# Minibinder design against a DUF306 domain-containing protein

The target is a DUF306 domain-containing protein from Cyanophyceae.

Target sequence: MKALLRNSIGMISAIAFFGTNSASANTMISLSGSWQLANMTAGNSPMPMLPAGDIPLSAEFSDGQIFGSGGCNRFIGGYEAKSGTVKISTLASTFMACEEPIMSQETRFLTALQGAERYEVDQGQLTIFYKTEQGEGVLRFVSQGSQPVPAMW

Starting binder: SEAERILARLERMEREFREDVRLAEEFIERVRAAGDEEAERRARARLEEFKEVFEEDYNKLLEKYERERQ

Predicted complex (target, then binder):
Amino acid sequence: MKALLRNSIGMISAIAFFGTNSASANTMISLSGSWQLANMTAGNSPMPMLPAGDIPLSAEFSDGQIFGSGGCNRFIGGYEAKSGTVKISTLASTFMACEEPIMSQETRFLTALQGAERYEVDQGQLTIFYKTEQGEGVLRFVSQGSQPVPAMW
Amino acid sequence: SEAERILARLERMEREFREDVRLAEEFIERVRAAGDEEAERRARARLEEFKEVFEEDYNKLLEKYERERQ
């Protein structure tokens, strides 16, 4: 009698469905999305850094998790965002070597992300204000993920 | 739906992770073959940390997915 009930529902779409409708703040929704770095500044540099290389520097924020590419290595970690403030955890990344200027660019980008303190989102642009031991600056991103993207991205 | 969105993200996470690990292991093999023991040690340690963080993030999102589909 008991053994027959497990099949009548097919509830298990066994592949591990779980989620929560946790009411994370609207701030996560406005920060949420896929972003490509357009430039970044350091307080002591007169010129913004413009990304070089074929692989964009990117960050995606979703469900309290950040992930993306620093141009050579991919990275992952956590974030918390509330009312225009953001804190990004220590990022884990692979440790491959690429040529310069890609490696220096990646180091600056990931270091800046880990120093994030505030953010603003306006019309498809994300600005992250960061502070590190070496100074403060700004990361400026443009949106990539606000439109449907074909399945093979 | 929110559940469908999360499932798609879980699938993307798995694909990207497999590729990330593959590339890191190829790099580790190159530095091992070159006899660069320090680079090999660092790359292995970073890859292990990367796997641990991925597993934690994946499992958290999987739990969220399971709650959303109910």

All structures and binding outcomes here are computed, and none has been checked by experiment.

1. Q: How does the starting binder fare with Leu61→Glu and Arg67→Tyr, both in its second helix?
A: This mutant is predicted to bind far worse and has no reliable pose. Leu61 rests against the target's Asp63, while Arg67 makes no lasting contact. Placing glutamate beside aspartate may cause repulsion, though the two swaps cannot be judged separately. The starting design remains the incumbent, the best so far.

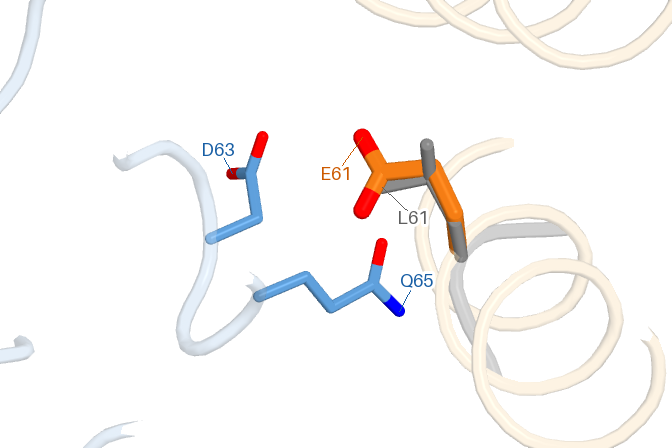
Leu61→Glu overlaid on the earlier pose near Asp63 and Gln65, with the old side chain gray, the new one orange and target residues blue. These views use one predicted model apiece and draw its polar contacts as dashes; the text goes by what most predictions agree on, which may be fewer bonds.

2. Q: What does Val53→Trp do in helix 2?
A: Predicted affinity falls sharply. Val53 fits against the target's Ile76 and Ala92, and with tryptophan there the binder cannot be placed with confidence. A bulky double ring probably overfills a space suited to a small hydrophobic side chain.

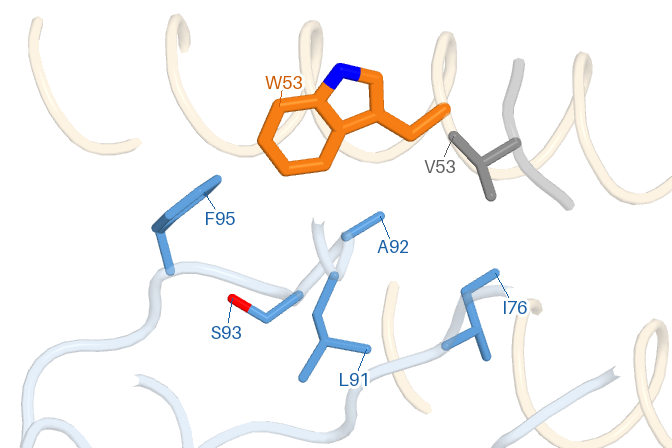
Val53→Trp with target Ile76, Ala92 and Ser93.

3. Q: What follows from Ala24→Ser in helix 1 together with Arg42→Glu in helix 2?
A: Computed binding goes up greatly, and this mutant becomes the incumbent. Ala24 sits against target Thr94, whereas serine only grazes Thr94 and Met96. Glu42 leans on target Phe95 just as arginine does, and the binder's Glu49 gains contact with target Ala92. These modest changes do not explain so large a gain, and neither swap can take the credit alone.

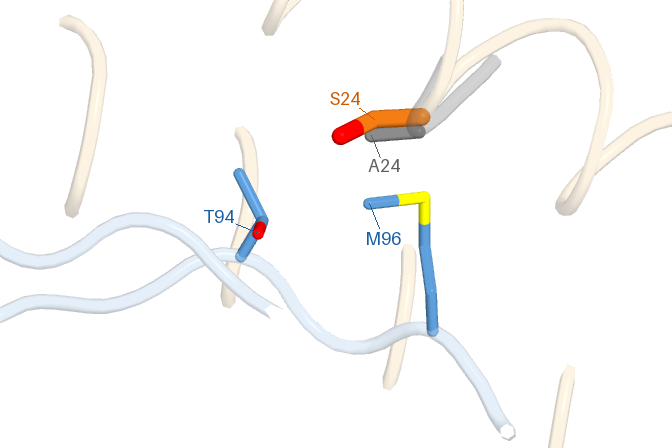
Ala24→Ser with target Thr94 and Met96.

4. Q: With Ser24 and Glu42 carried forward, what is the effect of Arg5→Asn in helix 1?
A: Predicted binding is weaker. Arg5 forms a salt bridge with target Asp63, but the shorter, neutral asparagine finds no stable partner. The binder's Glu2 and Leu61 also lose their proximity to Asp63, suggesting that this end of the interface loosens.

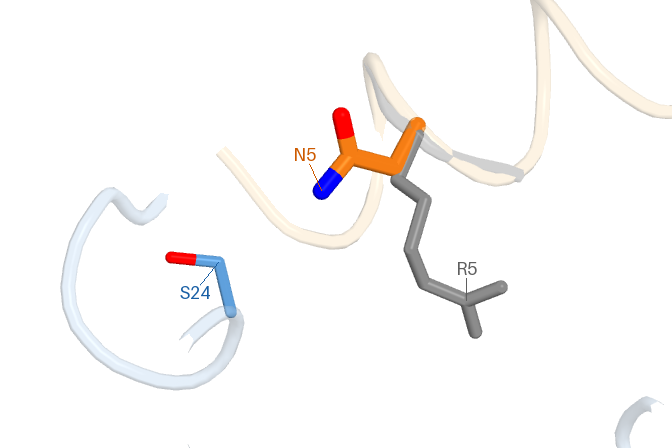
Arg5→Asn near the target's Ser24, with the old binder overlaid on the new pose.

5. Q: How does Arg5→Asp fare alongside Phe54→Leu in helix 2?
A: The mutant is predicted to bind much worse. Asp5 gives up the bridge to target Asp63 and carries the same charge as that former partner. The pose shifts: Leu54 presses on target Ile76, which phenylalanine only brushes, and binder Asp57 reaches Ile76 too, while Leu61 leaves Asp63. The added packing apparently cannot offset the disruption.

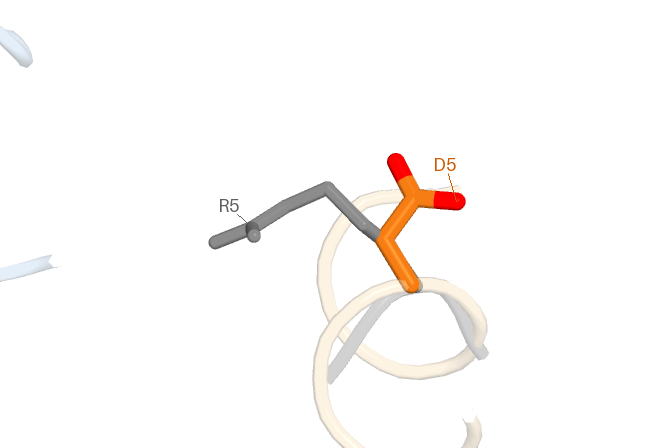
Arg5→Asp, with the old binder overlaid on the new pose and no target residue near enough to draw.

6. Q: What happens with Asp20→Asn in helix 1 and Arg46→Lys in helix 2?
A: Computed binding drops steeply, and no dependable pose emerges. Asp20 forms a salt bridge with target Arg74, which neutral asparagine cannot do. Arg46 lies against target Phe95 and hydrogen-bonds to Ser93, including its backbone. Lysine keeps the charge but lacks arginine's flat, branched array of donors, so either swap could be costly.

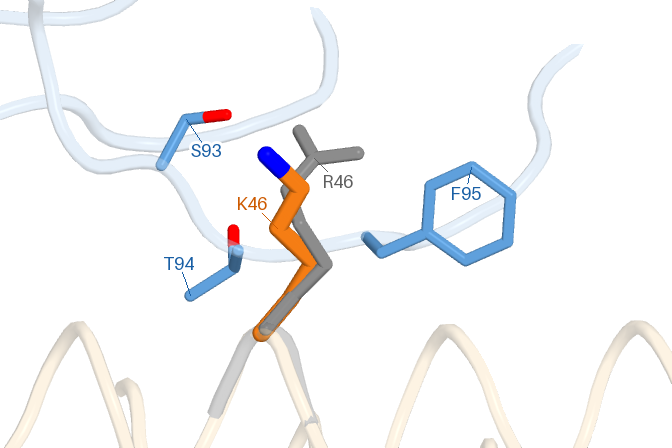
Arg46→Lys overlaid on the earlier pose, with target Ser93, Thr94 and Phe95.

7. Q: What comes of Ser24→Arg in helix 1 with Glu49→Asp in helix 2?
A: Predicted binding is far weaker, and the binder's placement becomes uncertain. Ser24 just skims target Thr94 and Met96, so a long arginine may crowd that loop. Aspartate, one carbon shorter than glutamate, may also fall short of target Ala92, which Glu49 touches.

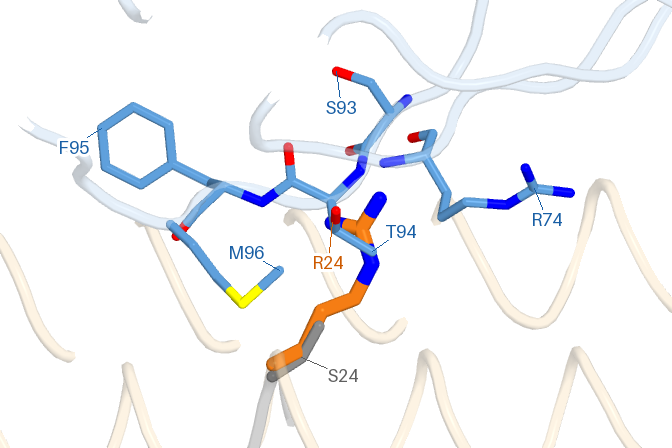
Ser24→Arg overlaid on the earlier pose, with target Arg74, Thr94 and Met96.

8. Q: How do Glu16→Asp in helix 1 and Glu42→Tyr compare with the incumbent?
A: Predicted affinity falls a long way. Yet Asp16 keeps the salt bridge to target Arg74, and Tyr42 still lies against target Phe95. The contacts leave the loss unexplained, and they show that keeping the same partners does not guarantee the same result.

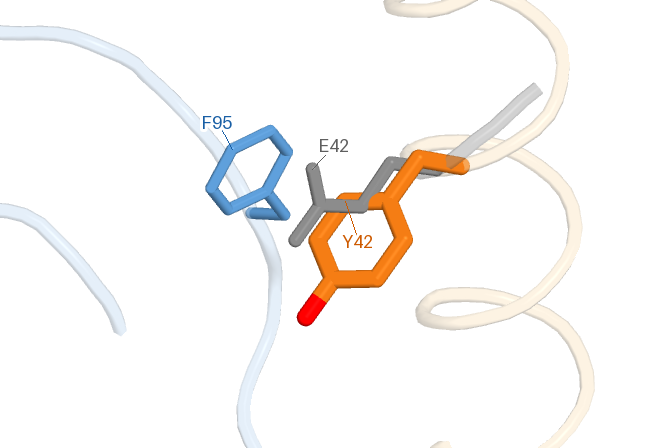
Glu42→Tyr with target Phe95.

9. Q: What is the result of pairing Ser24→Gln with Glu42→Trp?
A: Computed binding goes down markedly. Gln24 packs against target Thr94 and Phe95, and Trp42 stays on Phe95. The binder's Glu16, Asp20 and Ile28 gain packing too. However, its Phe27 loses target Met96 and Ala97, and its Arg46 loses a hydrogen bond to target Ser93. The larger side chains seem to add contacts at the expense of more valuable ones.

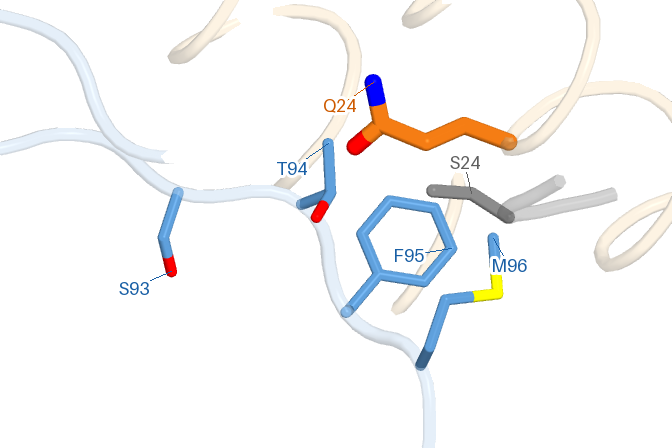
Ser24→Gln with target Thr94, Phe95 and Met96.

10. Q: What if two acids become amides, through Asp20→Asn and Glu42→Gln?
A: The mutant is predicted to bind far worse, with no trustworthy pose. Both swaps roughly preserve shape while removing charge. Glu42 only packs against target Phe95, whereas Asp20 pairs with the positive target Arg74. As in mutant 6, losing that bridge is a plausible cause, although Asp20→Asn appears only in combination.

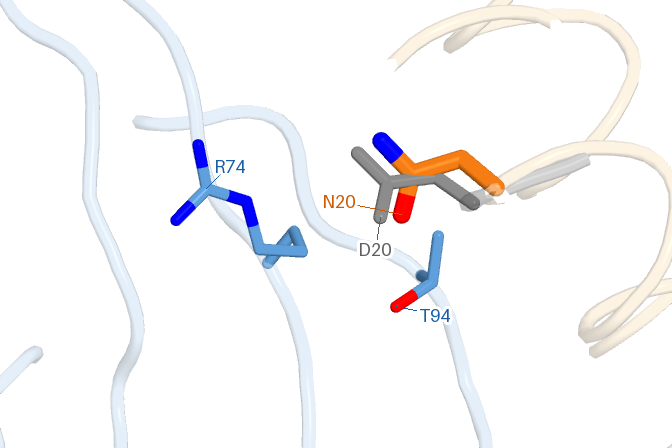
Asp20→Asn overlaid on the earlier pose, with target Arg74 and Thr94.

11. Q: How does the binder respond to Arg5→Lys with Glu42→Tyr?
A: Predicted affinity drops heavily, and the binding mode is unresolved. Lysine could in principle replace Arg5 in bridging to target Asp63, though with less reach. Tyr42, at the position facing target Phe95, also features in mutant 8, so it may be responsible for some or all of the loss.

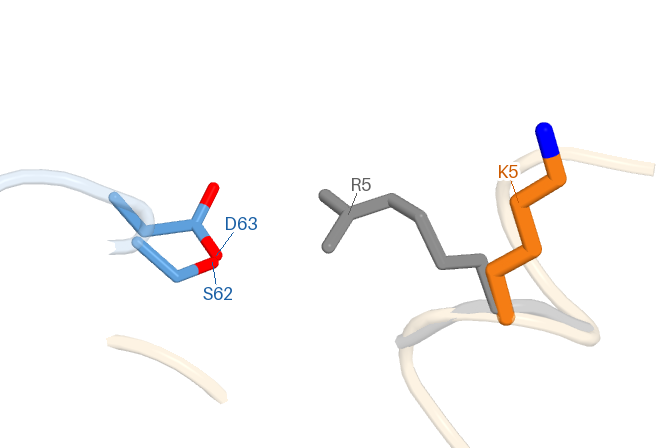
Arg5→Lys overlaid on the earlier pose, with target Ser62 and Asp63.

12. Q: What do Glu42→Phe and Phe50→Leu, both in helix 2, do together?
A: Predicted binding is much weaker, without a credible pose. Phe50 spans target Arg74, Phe75, Ile76, Ser93 and Thr94, and leucine probably covers that patch less fully. Position 42 is also suspect, since an aromatic ring there accompanies a large loss every time it is tried.

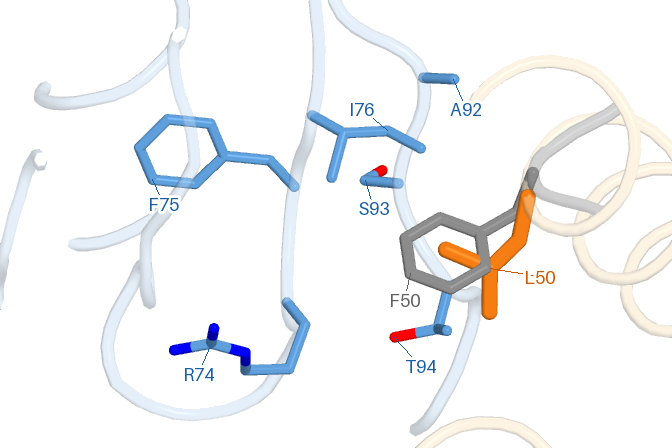
Phe50→Leu overlaid on the earlier pose, with target Arg74, Phe75, Ile76, Ser93 and Thr94.

13. Q: What does Arg9→His do in helix 1?
A: Computed binding falls sharply, and no firm pose is found. Arg9 lies along target Glu60 and Ser62, making a salt bridge to the first and a hydrogen bond to the second. Histidine is shorter, more rigid and mostly neutral, and its polar ring may fit this strand surface poorly.

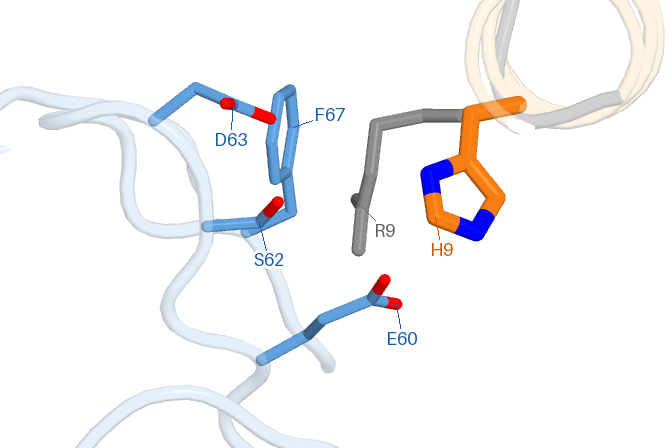
Arg9→His overlaid on the earlier pose, with target Glu60, Ser62, Asp63 and Phe67.

14. Q: How does Lys60→Phe in helix 2 fare?
A: This mutant is predicted to bind far worse and cannot be positioned reliably. Lys60 has only a glancing contact with target Gln65, which hardly accounts for the loss. Perhaps a hydrophobic ring is ill suited to this polar edge, or the positive charge helps near target Asp63.

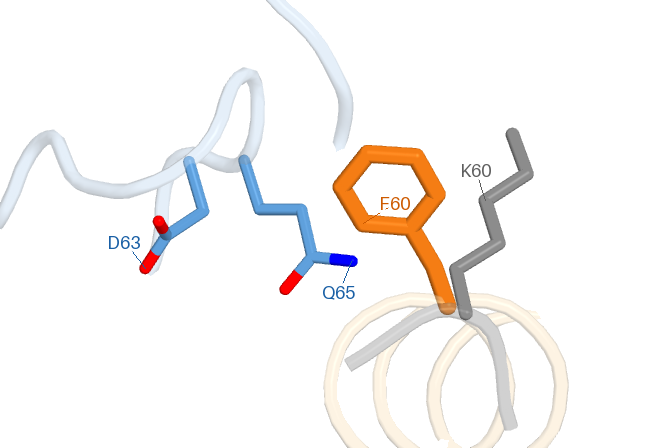
Lys60→Phe overlaid on the earlier pose, with target Asp63 and Gln65.

15. Q: What happens when Arg9→Trp is combined with Arg46→Tyr?
A: Predicted affinity falls substantially. Trp9 covers target Glu60, Ser62 and Phe67 but makes neither of arginine's polar bonds. Tyr46 stays against target Phe95 while giving up the hydrogen bonds to Ser93. The binder's Glu16 also ends up near the like-charged target Glu60. Any of these changes could contribute.

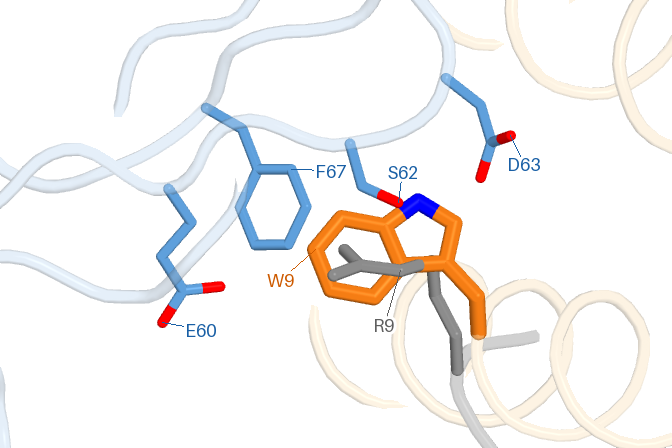
Arg9→Trp with target Glu60, Ser62, Asp63 and Phe67.

16. Q: What is the effect of Arg9→Asn?
A: Computed binding goes down a great deal. Asn9 hydrogen-bonds to target Ser62 and Asp63 but no longer reaches Glu60. The binder's Arg12, Met13 and Phe50 gain packing, while Glu49 leaves target Ala92, Phe50 leaves target Arg74, and Asp57 loses its backbone hydrogen bond with target Gln65. The small polar side chain appears to settle the binder into a poorer arrangement.

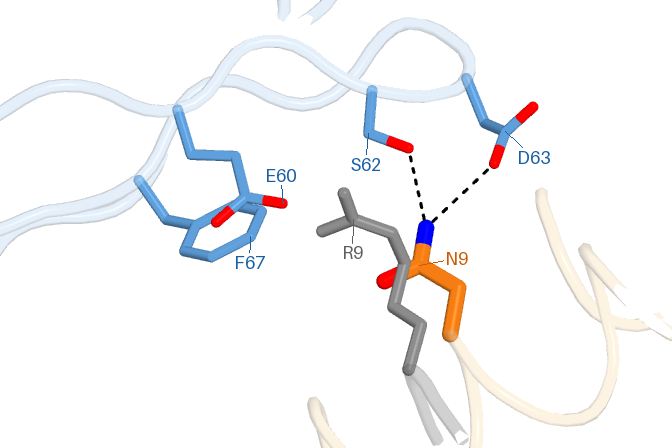
Arg9→Asn with target Glu60, Ser62, Asp63 and Phe67.

17. Q: What comes of Phe50→Gln?
A: Predicted binding is far weaker, and the pose is left in doubt. A flexible, polar amide replaces the ring that lies across target Arg74, Phe75, Ile76, Ser93 and Thr94. Because this swap stands alone, it is good evidence that the patch favors a broad, largely nonpolar face.

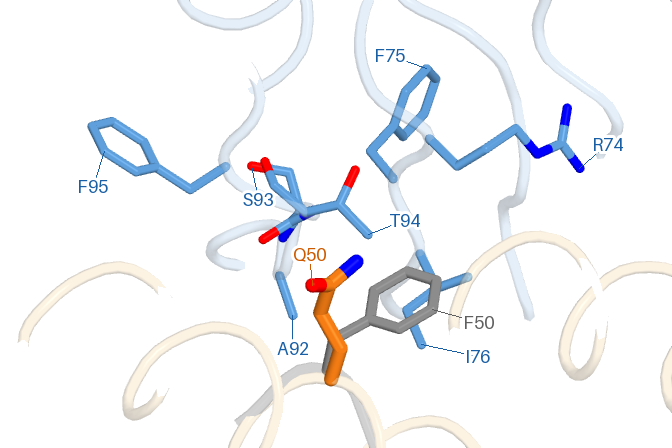
Phe50→Gln overlaid on the earlier pose, with target Arg74, Phe75, Ile76, Ser93 and Thr94.

18. Q: How does Met13→Arg in helix 1 fare together with Phe50→Tyr?
A: The mutant is predicted to bind better and takes over as the incumbent. Arg13 keeps methionine's packing against target Phe67 and adds a hydrogen bond to Gln65. Tyr50 preserves the ring and all its packing partners. Meanwhile, the binder's Glu2, Arg5 and Leu61 lose their interactions with target Asp63, so the Arg5 bridge is evidently dispensable here. The new hydrogen bond may help, but neither swap is tested alone.

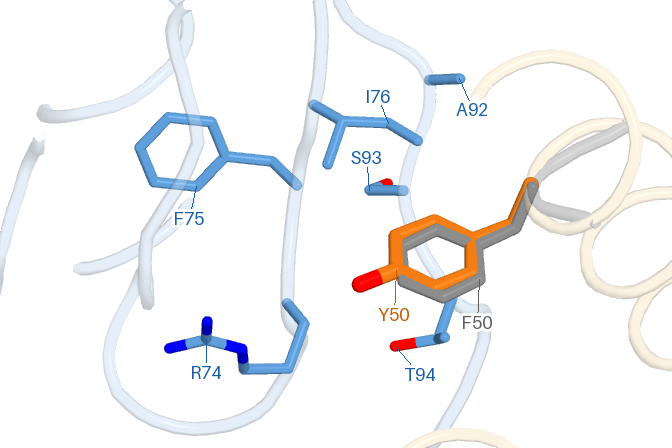
Phe50→Tyr with target Arg74, Phe75, Ile76, Ser93 and Thr94, the old binder overlaid on the new pose.

19. Q: With Arg13 and Tyr50 now in place, what does Arg9→Leu do?
A: Predicted affinity rises, and the swap is kept. In the incumbent, Arg9 hydrogen-bonds to target Ser62 and bridges to Asp63, whereas leucine only brushes those two, Glu60 and Phe67. Binder Arg5 regains its bridge to Asp63, with Glu2 close by again. Tyr50 gains target Ala92, while binder Glu49 loses it and binder Ala43 leaves target Phe95. A compact, helix-friendly leucine may let the neighboring arginines do the polar work. The other swaps at this position lack Arg13 and Tyr50, so the benefit may depend on that setting.

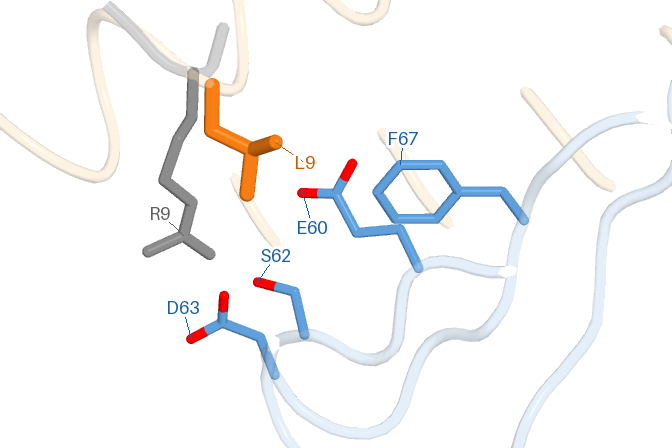
Arg9→Leu with target Glu60, Ser62, Asp63 and Phe67.

The best design overall is mutant 19, which carries Arg9→Leu, Met13→Arg, Ala24→Ser, Arg42→Glu and Phe50→Tyr. It has a confidently modelled interface and is predicted to bind far better than the starting design.

Final binder: SEAERILALLERREREFREDVRLSEEFIERVRAAGDEEAEREARARLEEYKEVFEEDYNKLLEKYERERQ

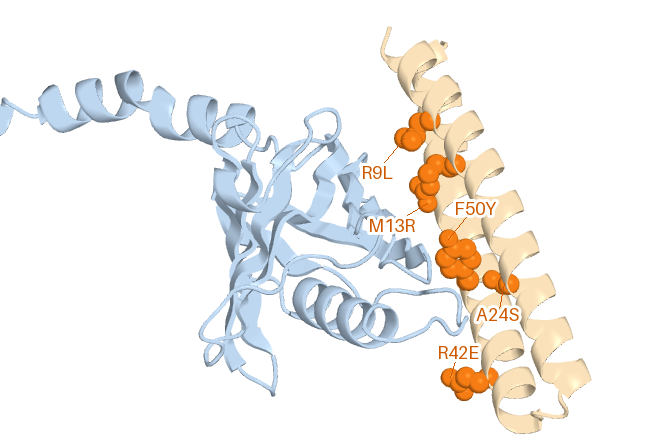
The whole final complex, with the target pale blue, the binder pale orange and the side chains that differ from the start as orange spheres.

What does this target want from a binder? The predictions favor an aromatic ring at binder position 50, lying across target Arg74 to Ile76 and Ala92 to Thr94, with a small hydrophobic neighbor, Val53, against Ile76 and Ala92. On the adjoining target loop, binder Arg46 hydrogen-bonds to Ser93 and shares Phe95 with Glu42, while Leu23 and Phe27 cover Met96. A small residue at binder position 24 appears to leave that loop room.

Around this core, the favored designs match the target's charges: binder Glu16 and Asp20 meet Arg74, Arg12 meets Glu60, and Arg5 and Lys64 meet Asp63. Binder Arg13 and Asp57 hydrogen-bond with target Gln65, and with Arg13 and Tyr50 present, leucine is preferred to arginine at position 9.

The clearest things to avoid, from single swaps in the binder, are tryptophan at 53, glutamine at 50, phenylalanine at 60, histidine or asparagine at 9, and asparagine at 5. Paired swaps argue more tentatively against long side chains at 24, aromatics at 42, an acid at 61, neutralizing Asp20 and replacing Arg46.